A methionine on a β-strand lay in the middle of the modelled binding site, with other hydrophobic side chains beside it and charged and polar residues around the rim. The target was an inositol-tetrakisphosphate 1-kinase N-terminal domain-containing protein from Bacillota, and the starting design was a 69-residue minibinder. All structures and binding outcomes were predicted computationally, and none was measured in an assay.

Target sequence: MKLIPLRQAQMKWLNSTKQKKFVSIKLLTFKKDRSVQIRKTQEGYVLFEQGYLDQMILLDEKNAKKQLKDAFLREFPRSTRLYIQEGGV

Starting binder sequence: MSPADRREAARVVHQLRVAHGIARLDGEEEIRAQFLKLARKFSRRFGPDFARELARQVRRVDRDIEAAQ

Predicted structure:
Amino acid sequence: MKLIPLRQAQMKWLNSTKQKKFVSIKLLTFKKDRSVQIRKTQEGYVLFEQGYLDQMILLDEKNAKKQLKDAFLREFPRSTRLYIQEGGV
Amino acid sequence: MSPADRREAARVVHQLRVAHGIARLDGEEEIRAQFLKLARKFSRRFGPDFARELARQVRRVDRDIEAAQ
Repeated sequence: MKLIPLRQAQMKWLNSTKQKKFVSIKLLTFKKDRSVQIRKTQEGYVLFEQGYLDQMILLDEKNAKKQLKDAFLREFPRSTRLYIQEGGV
Repeated sequence: MSPADRREAARVVHQLRVAHGIARLDGEEEIRAQFLKLARKFSRRFGPDFARELARQVRRVDRDIEAAQ
């Protein structure tokens, strides 16, 4: 599990679902007490969020970018680096 | 429980029902583990009526999936 700068994590996070071969991306705080994850499923992209808000939702096309951005900002307000876990190539 | 709380509980039940269906069809343990974690949390928050309704929805999804197989 690699630790990367917040800005790099945010770019990877917001652009993740645009990649054709995308499988999953998970970002965690250093303490691993807050996290966000997107996973590709047969039903679409699922957002998992744990921390200040706990939720598991199916992203919709109209709101996906806002949903991803809101989750990222909500869970990582004071972070400077995040752990990243990526699935697929 | 207030009318606003009942509406929020209904939204959460719908969200978790969908998540359960994804966990069943996708088959990944992490998806199922996250579903169970949230189901326990919100059952504690909203109480036994919520837990019963969620269980009913879960059983309905399971029946629908099994009937389609």

The binder's first helix ran past that methionine, target M56, and across target T41, E43, V46, I57 and L58. A loop passed target R39, and the second helix lay over target F48, Q50 and D54 to M56. Each mutant was made from the best design so far and compared with it.

The E28I substitution replaced a binder loop glutamate that formed a salt bridge with target R39. It was expected to raise affinity and was carried forward. I28 packed against target R39, while binder V18, D26 and Q34 gained contacts with target L58, Q42 and M56, respectively. The aliphatic stem of an arginine offers a nonpolar surface, and covering it may have been worth more than an exposed charge pair.

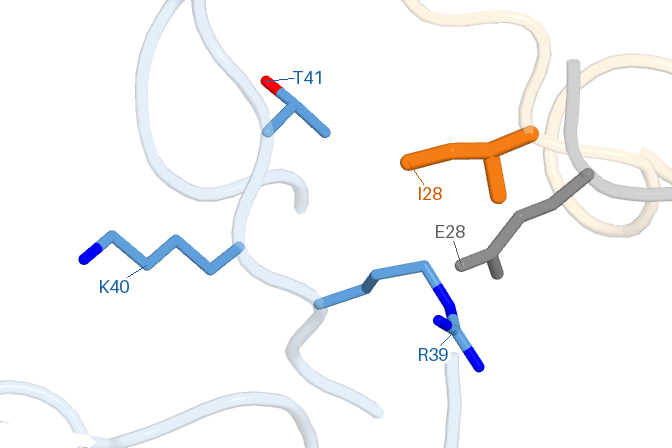
Binder E28I is shown near target R39, K40 and T41, with the old side chain gray, the new one orange and target residues blue. Dashes in these pictures mark polar contacts in a single prediction; the description keeps to bonds found in a majority of the models.

K37R+K41R changed two lysines in the second helix: K37, hydrogen-bonded to target Q50, and K41, paired with target D54. The predicted consequence for complex formation was a large gain, and both substitutions were kept. Each arginine formed a salt bridge with target D54, and R41 also packed against it, although binder I22 lost touch with target V46. Flat guanidinium groups probably engaged the carboxylate better than the lysines could, but neither substitution could be credited alone.

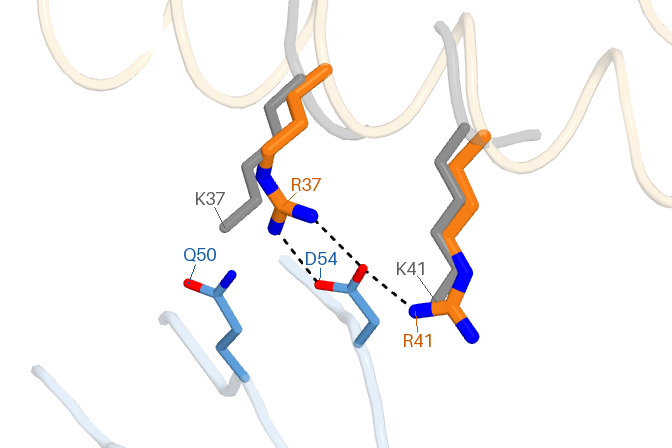
Binder K37R+K41R is shown with target Q50 and D54.

I31L altered a second-helix residue that rested on target F48 and M56. As far as predicted binding went, it was strongly detrimental. Leucine retained both partners and reached target R39, but the surrounding contacts rearranged: some appeared, while binder V18, I28 and Q34 parted from target L58, T41 and M56, respectively. The β-branched shape of isoleucine may have seated the helices in a way that its isomer could not.

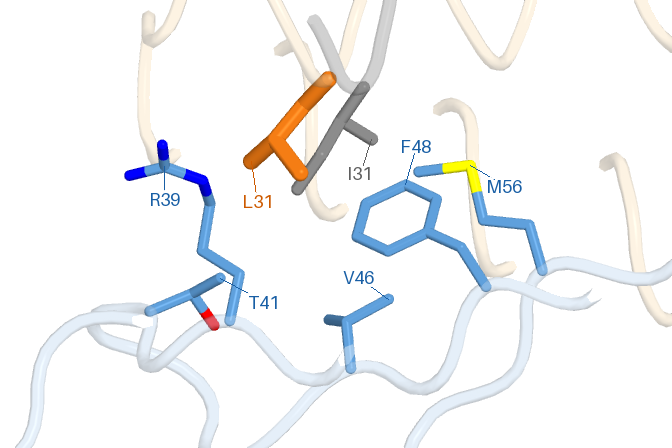
Binder I31L is shown among target R39, T41, V46, F48 and M56.

L16H replaced a first-helix leucine that only grazed target M56. It was predicted to render the binder far less potent at binding the target. The mutant could not be placed reliably on the site. So marginal a contact did not explain the loss, although the leucine may have supported the binder's own fold in a way that polar histidine could not.

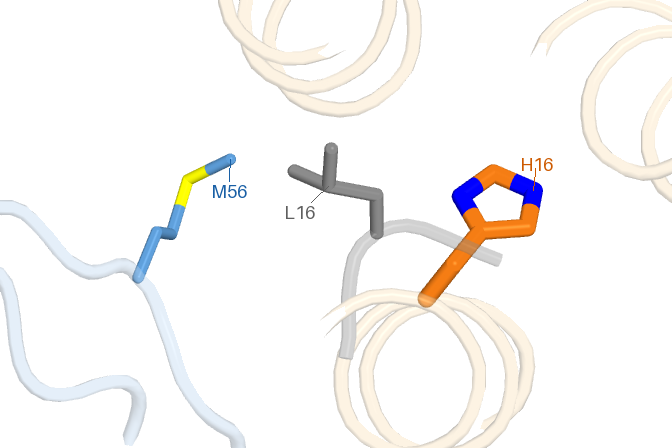
Binder L16H is laid onto the earlier design's pose beside target M56.

The A19D mutant changed a first-helix alanine that sat against target M56. When its binding was modelled, the result was a large loss relative to the best design so far. No dependable arrangement of the complex emerged. A carboxylate pressed against methionine would shed water without finding a compensating partner, and there was probably little room for it.

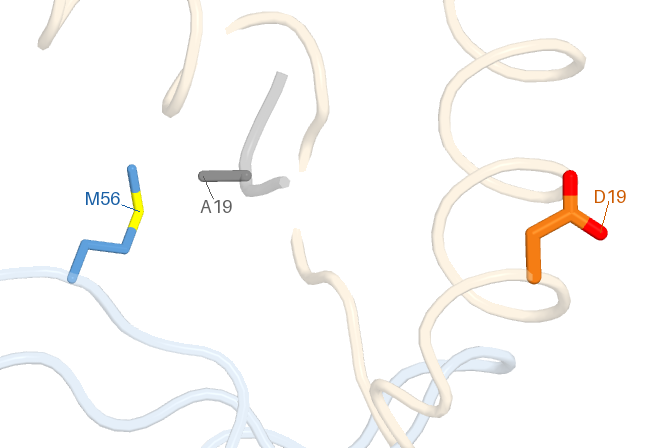
Binder A19D is superimposed on the earlier design's pose near target M56.

Q34V+L38H replaced two second-helix residues, Q34 lying on target F48 and M56, and L38 on target D54, Q55 and M56. Relative to the best design so far, computed affinity was greatly lowered. The binding geometry was too uncertain for contacts to be assigned. Valine lacks the reach and polar end of glutamine, and histidine is a less hydrophobic cover than leucine, so either or both could have been responsible.

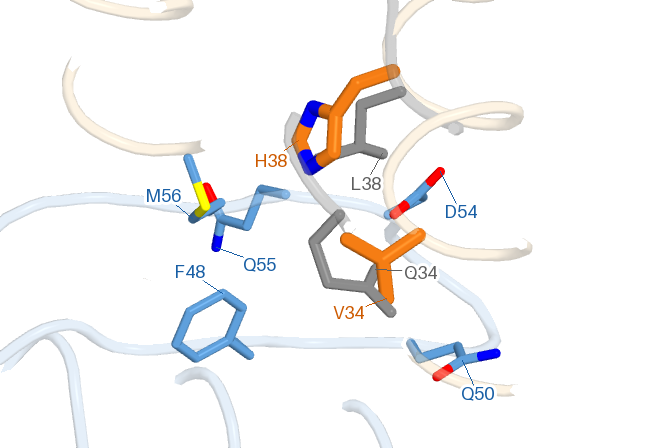
Binder Q34V+L38H is shown with target F48, Q50, D54, Q55 and M56.

V18I enlarged a first-helix valine in contact with target L58. It was expected to leave affinity about the same, and valine was retained. Isoleucine met the same target leucine, suggesting that the extra carbon was accommodated but found no further useful surface.

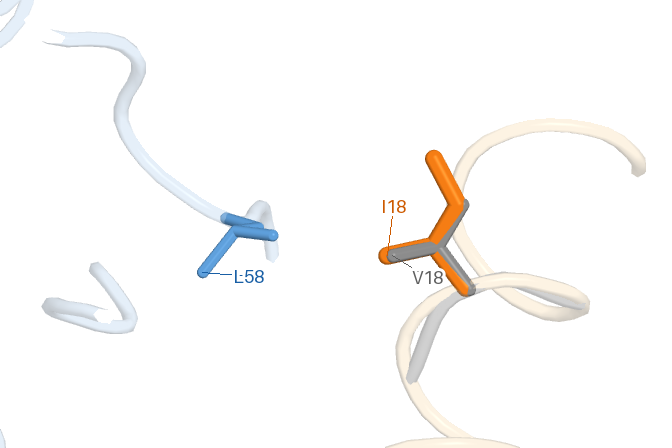
Binder V18I is shown beside target L58.

L25M exchanged a leucine near the end of the first helix that lightly brushed target E43. For predicted complex formation it made essentially no difference, and it was not adopted. Methionine made the same glancing contact, as might be expected at a peripheral position with little demand on side-chain shape.

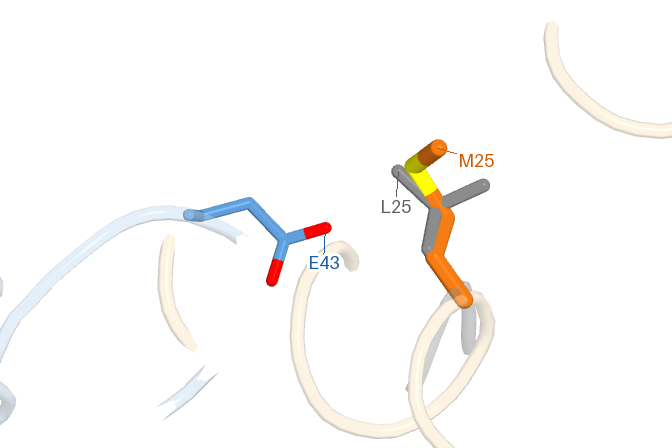
Binder L25M is shown beside target E43.

A19F+I28Q altered both the alanine against target M56 and the loop isoleucine, which by then lay on target R39 and T41. In terms of modelled binding, the pair was highly detrimental. F19 contacted target V46 and M56, while Q28 lay along target R39 and hydrogen-bonded to it and to the backbone of target K40. Other contacts formed around the loop, but binder Q15, V18 and D26 lost theirs with target I57, L58 and Q42. The bulky ring may have wedged the first helix away, though its effect could not be separated from the return to a polar residue at position 28.

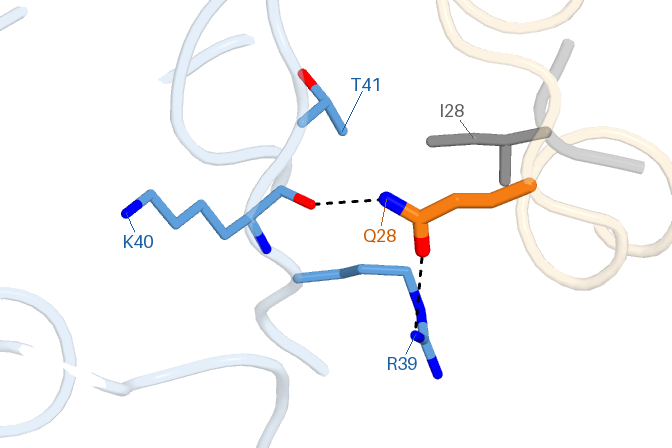
Binder I28Q is shown with target R39, K40 and T41.

H20Y replaced a first-helix histidine that had no consistent contact with the target. In the prediction, it rendered the binder less potent at binding. Tyrosine found no stable partner on the target either, so the contacts left the loss unexplained.

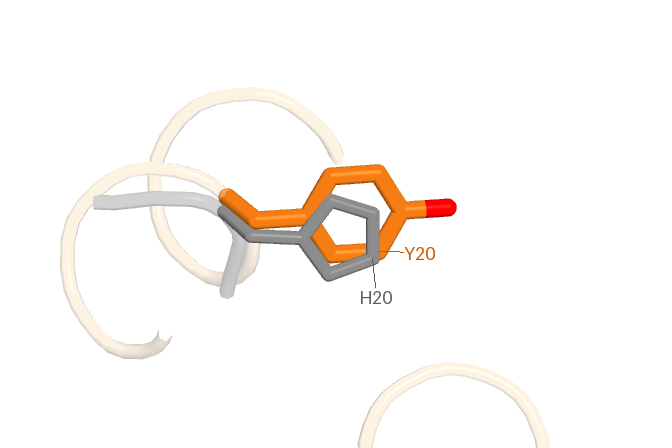
Binder H20Y is shown with no target residue close enough to be drawn.

The Q15V mutant shortened a first-helix glutamine that leaned on target I57. Its computed binding showed a large gain over the best design so far, and the substitution was carried forward. V15 packed against target M56, I57 and L58, and the binder shifted on the site. Binder R17 gained a salt bridge with target E43, binder V18 moved from target L58 to T41 and E43, and binder I22 left target E43 and L58. A compact nonpolar side chain probably suited this hydrophobic stretch of strand better than an amide, and the repositioning may have contributed as well.

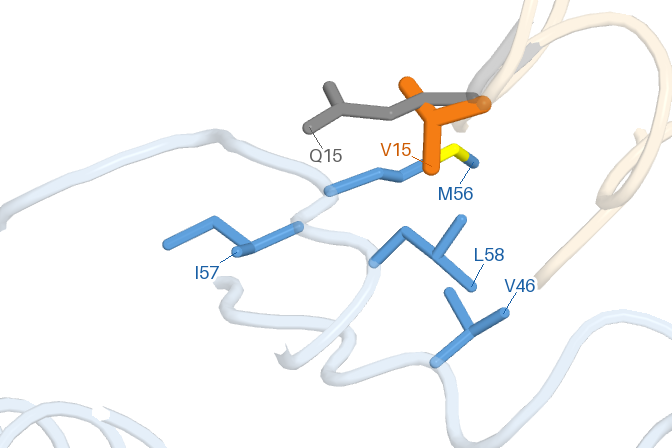
Binder Q15V is shown with target V46, M56, I57 and L58, with the old binder laid onto the new pose.

E30G+R41K changed two second-helix residues. In the shifted complex, E30 paired with target K26, and R41 bound both the carboxylate and the backbone of target D54. Predicted affinity was lowered relative to the best design so far. G30 only skimmed target Q50, and K41 scarcely reached target D54. The lost salt bridges were a likely cause, and glycine may also have loosened the helix, but the individual contributions were not resolved.

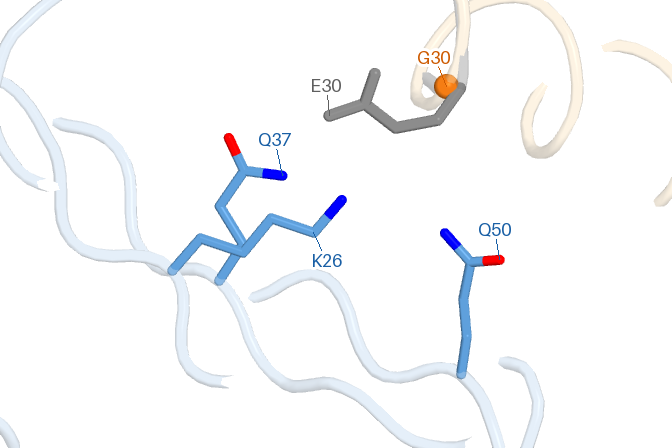
Binder E30G is shown with target K26, Q37 and Q50.

E30L+L38D replaced the same glutamate partner of target K26, together with the leucine covering target D54, Q55 and M56. The pair was expected to lower affinity sharply. No well-defined complex was obtained. Aspartate would have removed hydrophobic cover and placed a negative charge beside target D54, a plausible cause, although losing the salt bridge at binder position 30 may also have mattered.

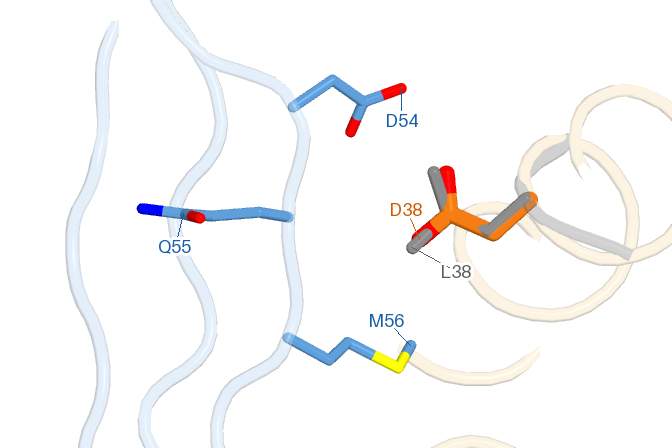
Binder L38D is laid onto the earlier design's pose near target D54, Q55 and M56.

Q34S shortened a glutamine that now hydrogen-bonded to target Q50 and D54 and to the backbone of target E49 and Q55, while resting on target Q50 and M56. The consequence for modelled complex formation was a large loss. Serine made only faint contact with target Q50 and M56, and new contacts from binder L16 to target M56 and binder E30 to target Q37 did not compensate. Serine was apparently too short to link the neighbouring strands as the amide had.

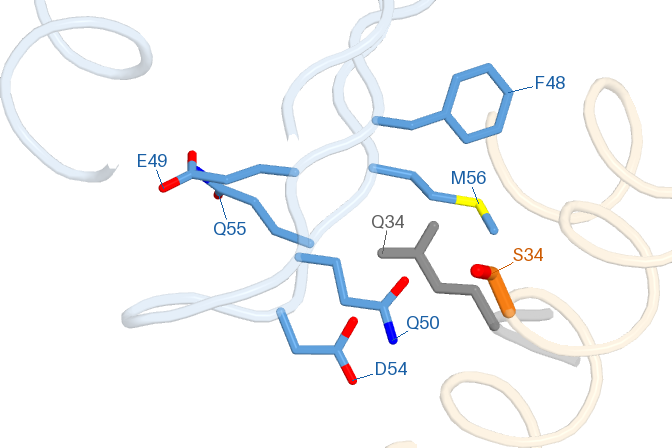
Binder Q34S is shown among target F48, E49, Q50, D54, Q55 and M56.

V18P replaced the valine now seated on target T41 and E43. For predicted binding, it was severely detrimental. Proline made only a slight contact with target Q42. Lacking a backbone amide hydrogen, it probably distorted the first helix in addition to giving up the valine's packing.

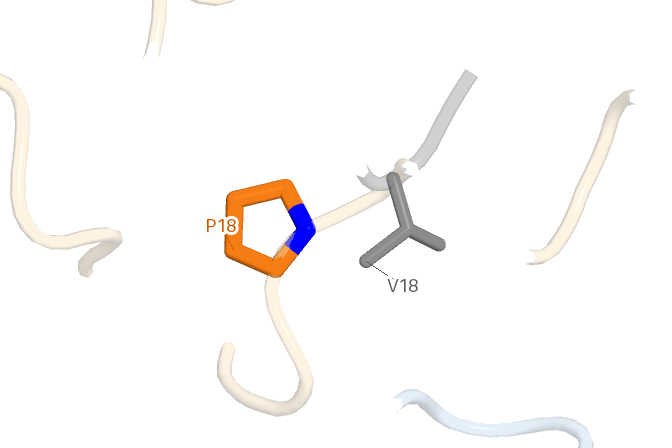
Binder V18P is shown with the old binder laid onto the new pose and no target residue near enough to be drawn.

V18A trimmed the same valine, removing the branches that met target T41 and E43. It was predicted to make the binder much less potent at binding the target. The mutant's position on the site could not be established. Because alanine favors helices, the loss pointed to a need for side-chain bulk here, consistent with the tolerance of isoleucine before the binder shifted.

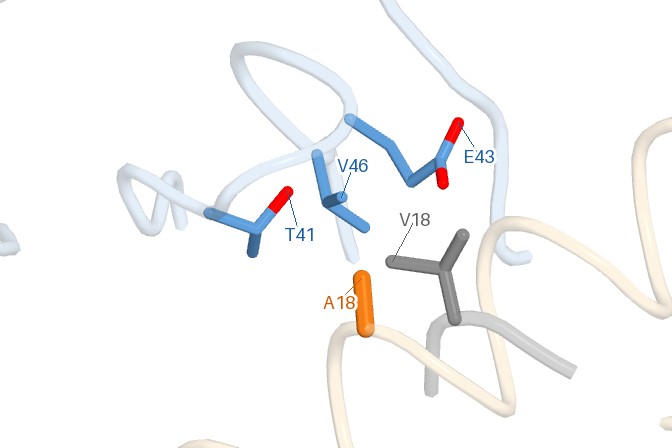
Binder V18A is shown with target T41, E43 and V46.

The R37M mutant replaced a second-helix arginine that hydrogen-bonded to target Q50 and formed a salt bridge with target D54. The computed result was a loss relative to the best design so far. Methionine lay against target D54 without either polar interaction, and binder Q34 also lost its hydrogen bonds to target Q50 and D54. The arginine therefore seemed to organize the local polar network as well as supplying charge.

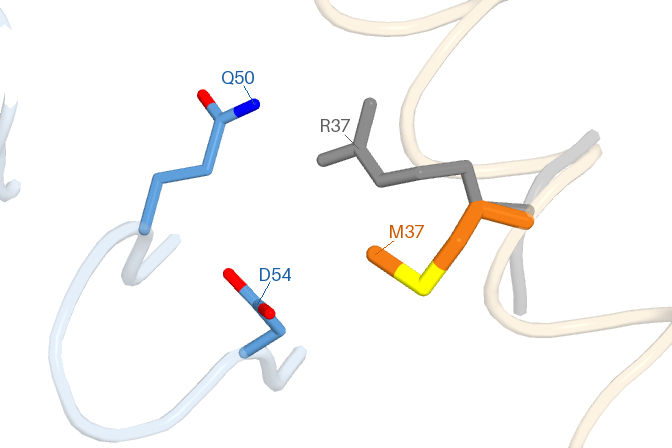
Binder R37M is shown with target Q50 and D54.

The best design overall carried Q15V+E28I+K37R+K41R. It was predicted to bind far better than the starting design, and its interface was modelled with confidence.

Final binder sequence: MSPADRREAARVVHVLRVAHGIARLDGIEEIRAQFLRLARRFSRRFGPDFARELARQVRRVDRDIEAAQ

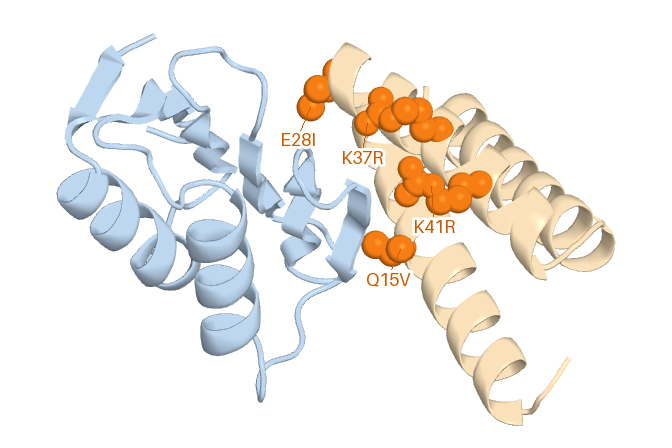
The whole final complex is shown with the target pale blue, the binder pale orange and the side chains that differ from the start as orange spheres.

Taken together, the predictions favored closely fitted nonpolar side chains over the target's strands. These were valine at binder position 15 against target M56 to L58, at least the bulk of valine at 18 by target T41 and E43, alanine at 19 against target M56, and isoleucine at 31 on target F48. Isoleucine was also preferred to glutamate at 28, along target R39. Around target Q50 and D54, they favored long hydrogen-bonding side chains: glutamine at 34 and arginine at 37. Arginine at 41 by target D54, leucine at 38 over target D54 to M56, and glutamate at 30 opposite target K26 completed the interface, although these were tested only in double mutants.

The predictions disfavored acidic residues facing target M56, shortening at binder position 18 or 34, proline at 18, altered branching at 31 and loss of charge at 37. An aromatic ring at 19 and polar residues at 38 were suspect on the evidence of double mutants. Position 25 tolerated a conservative change, whereas L16 and H20 fared better than their replacements despite having little direct contact with the target.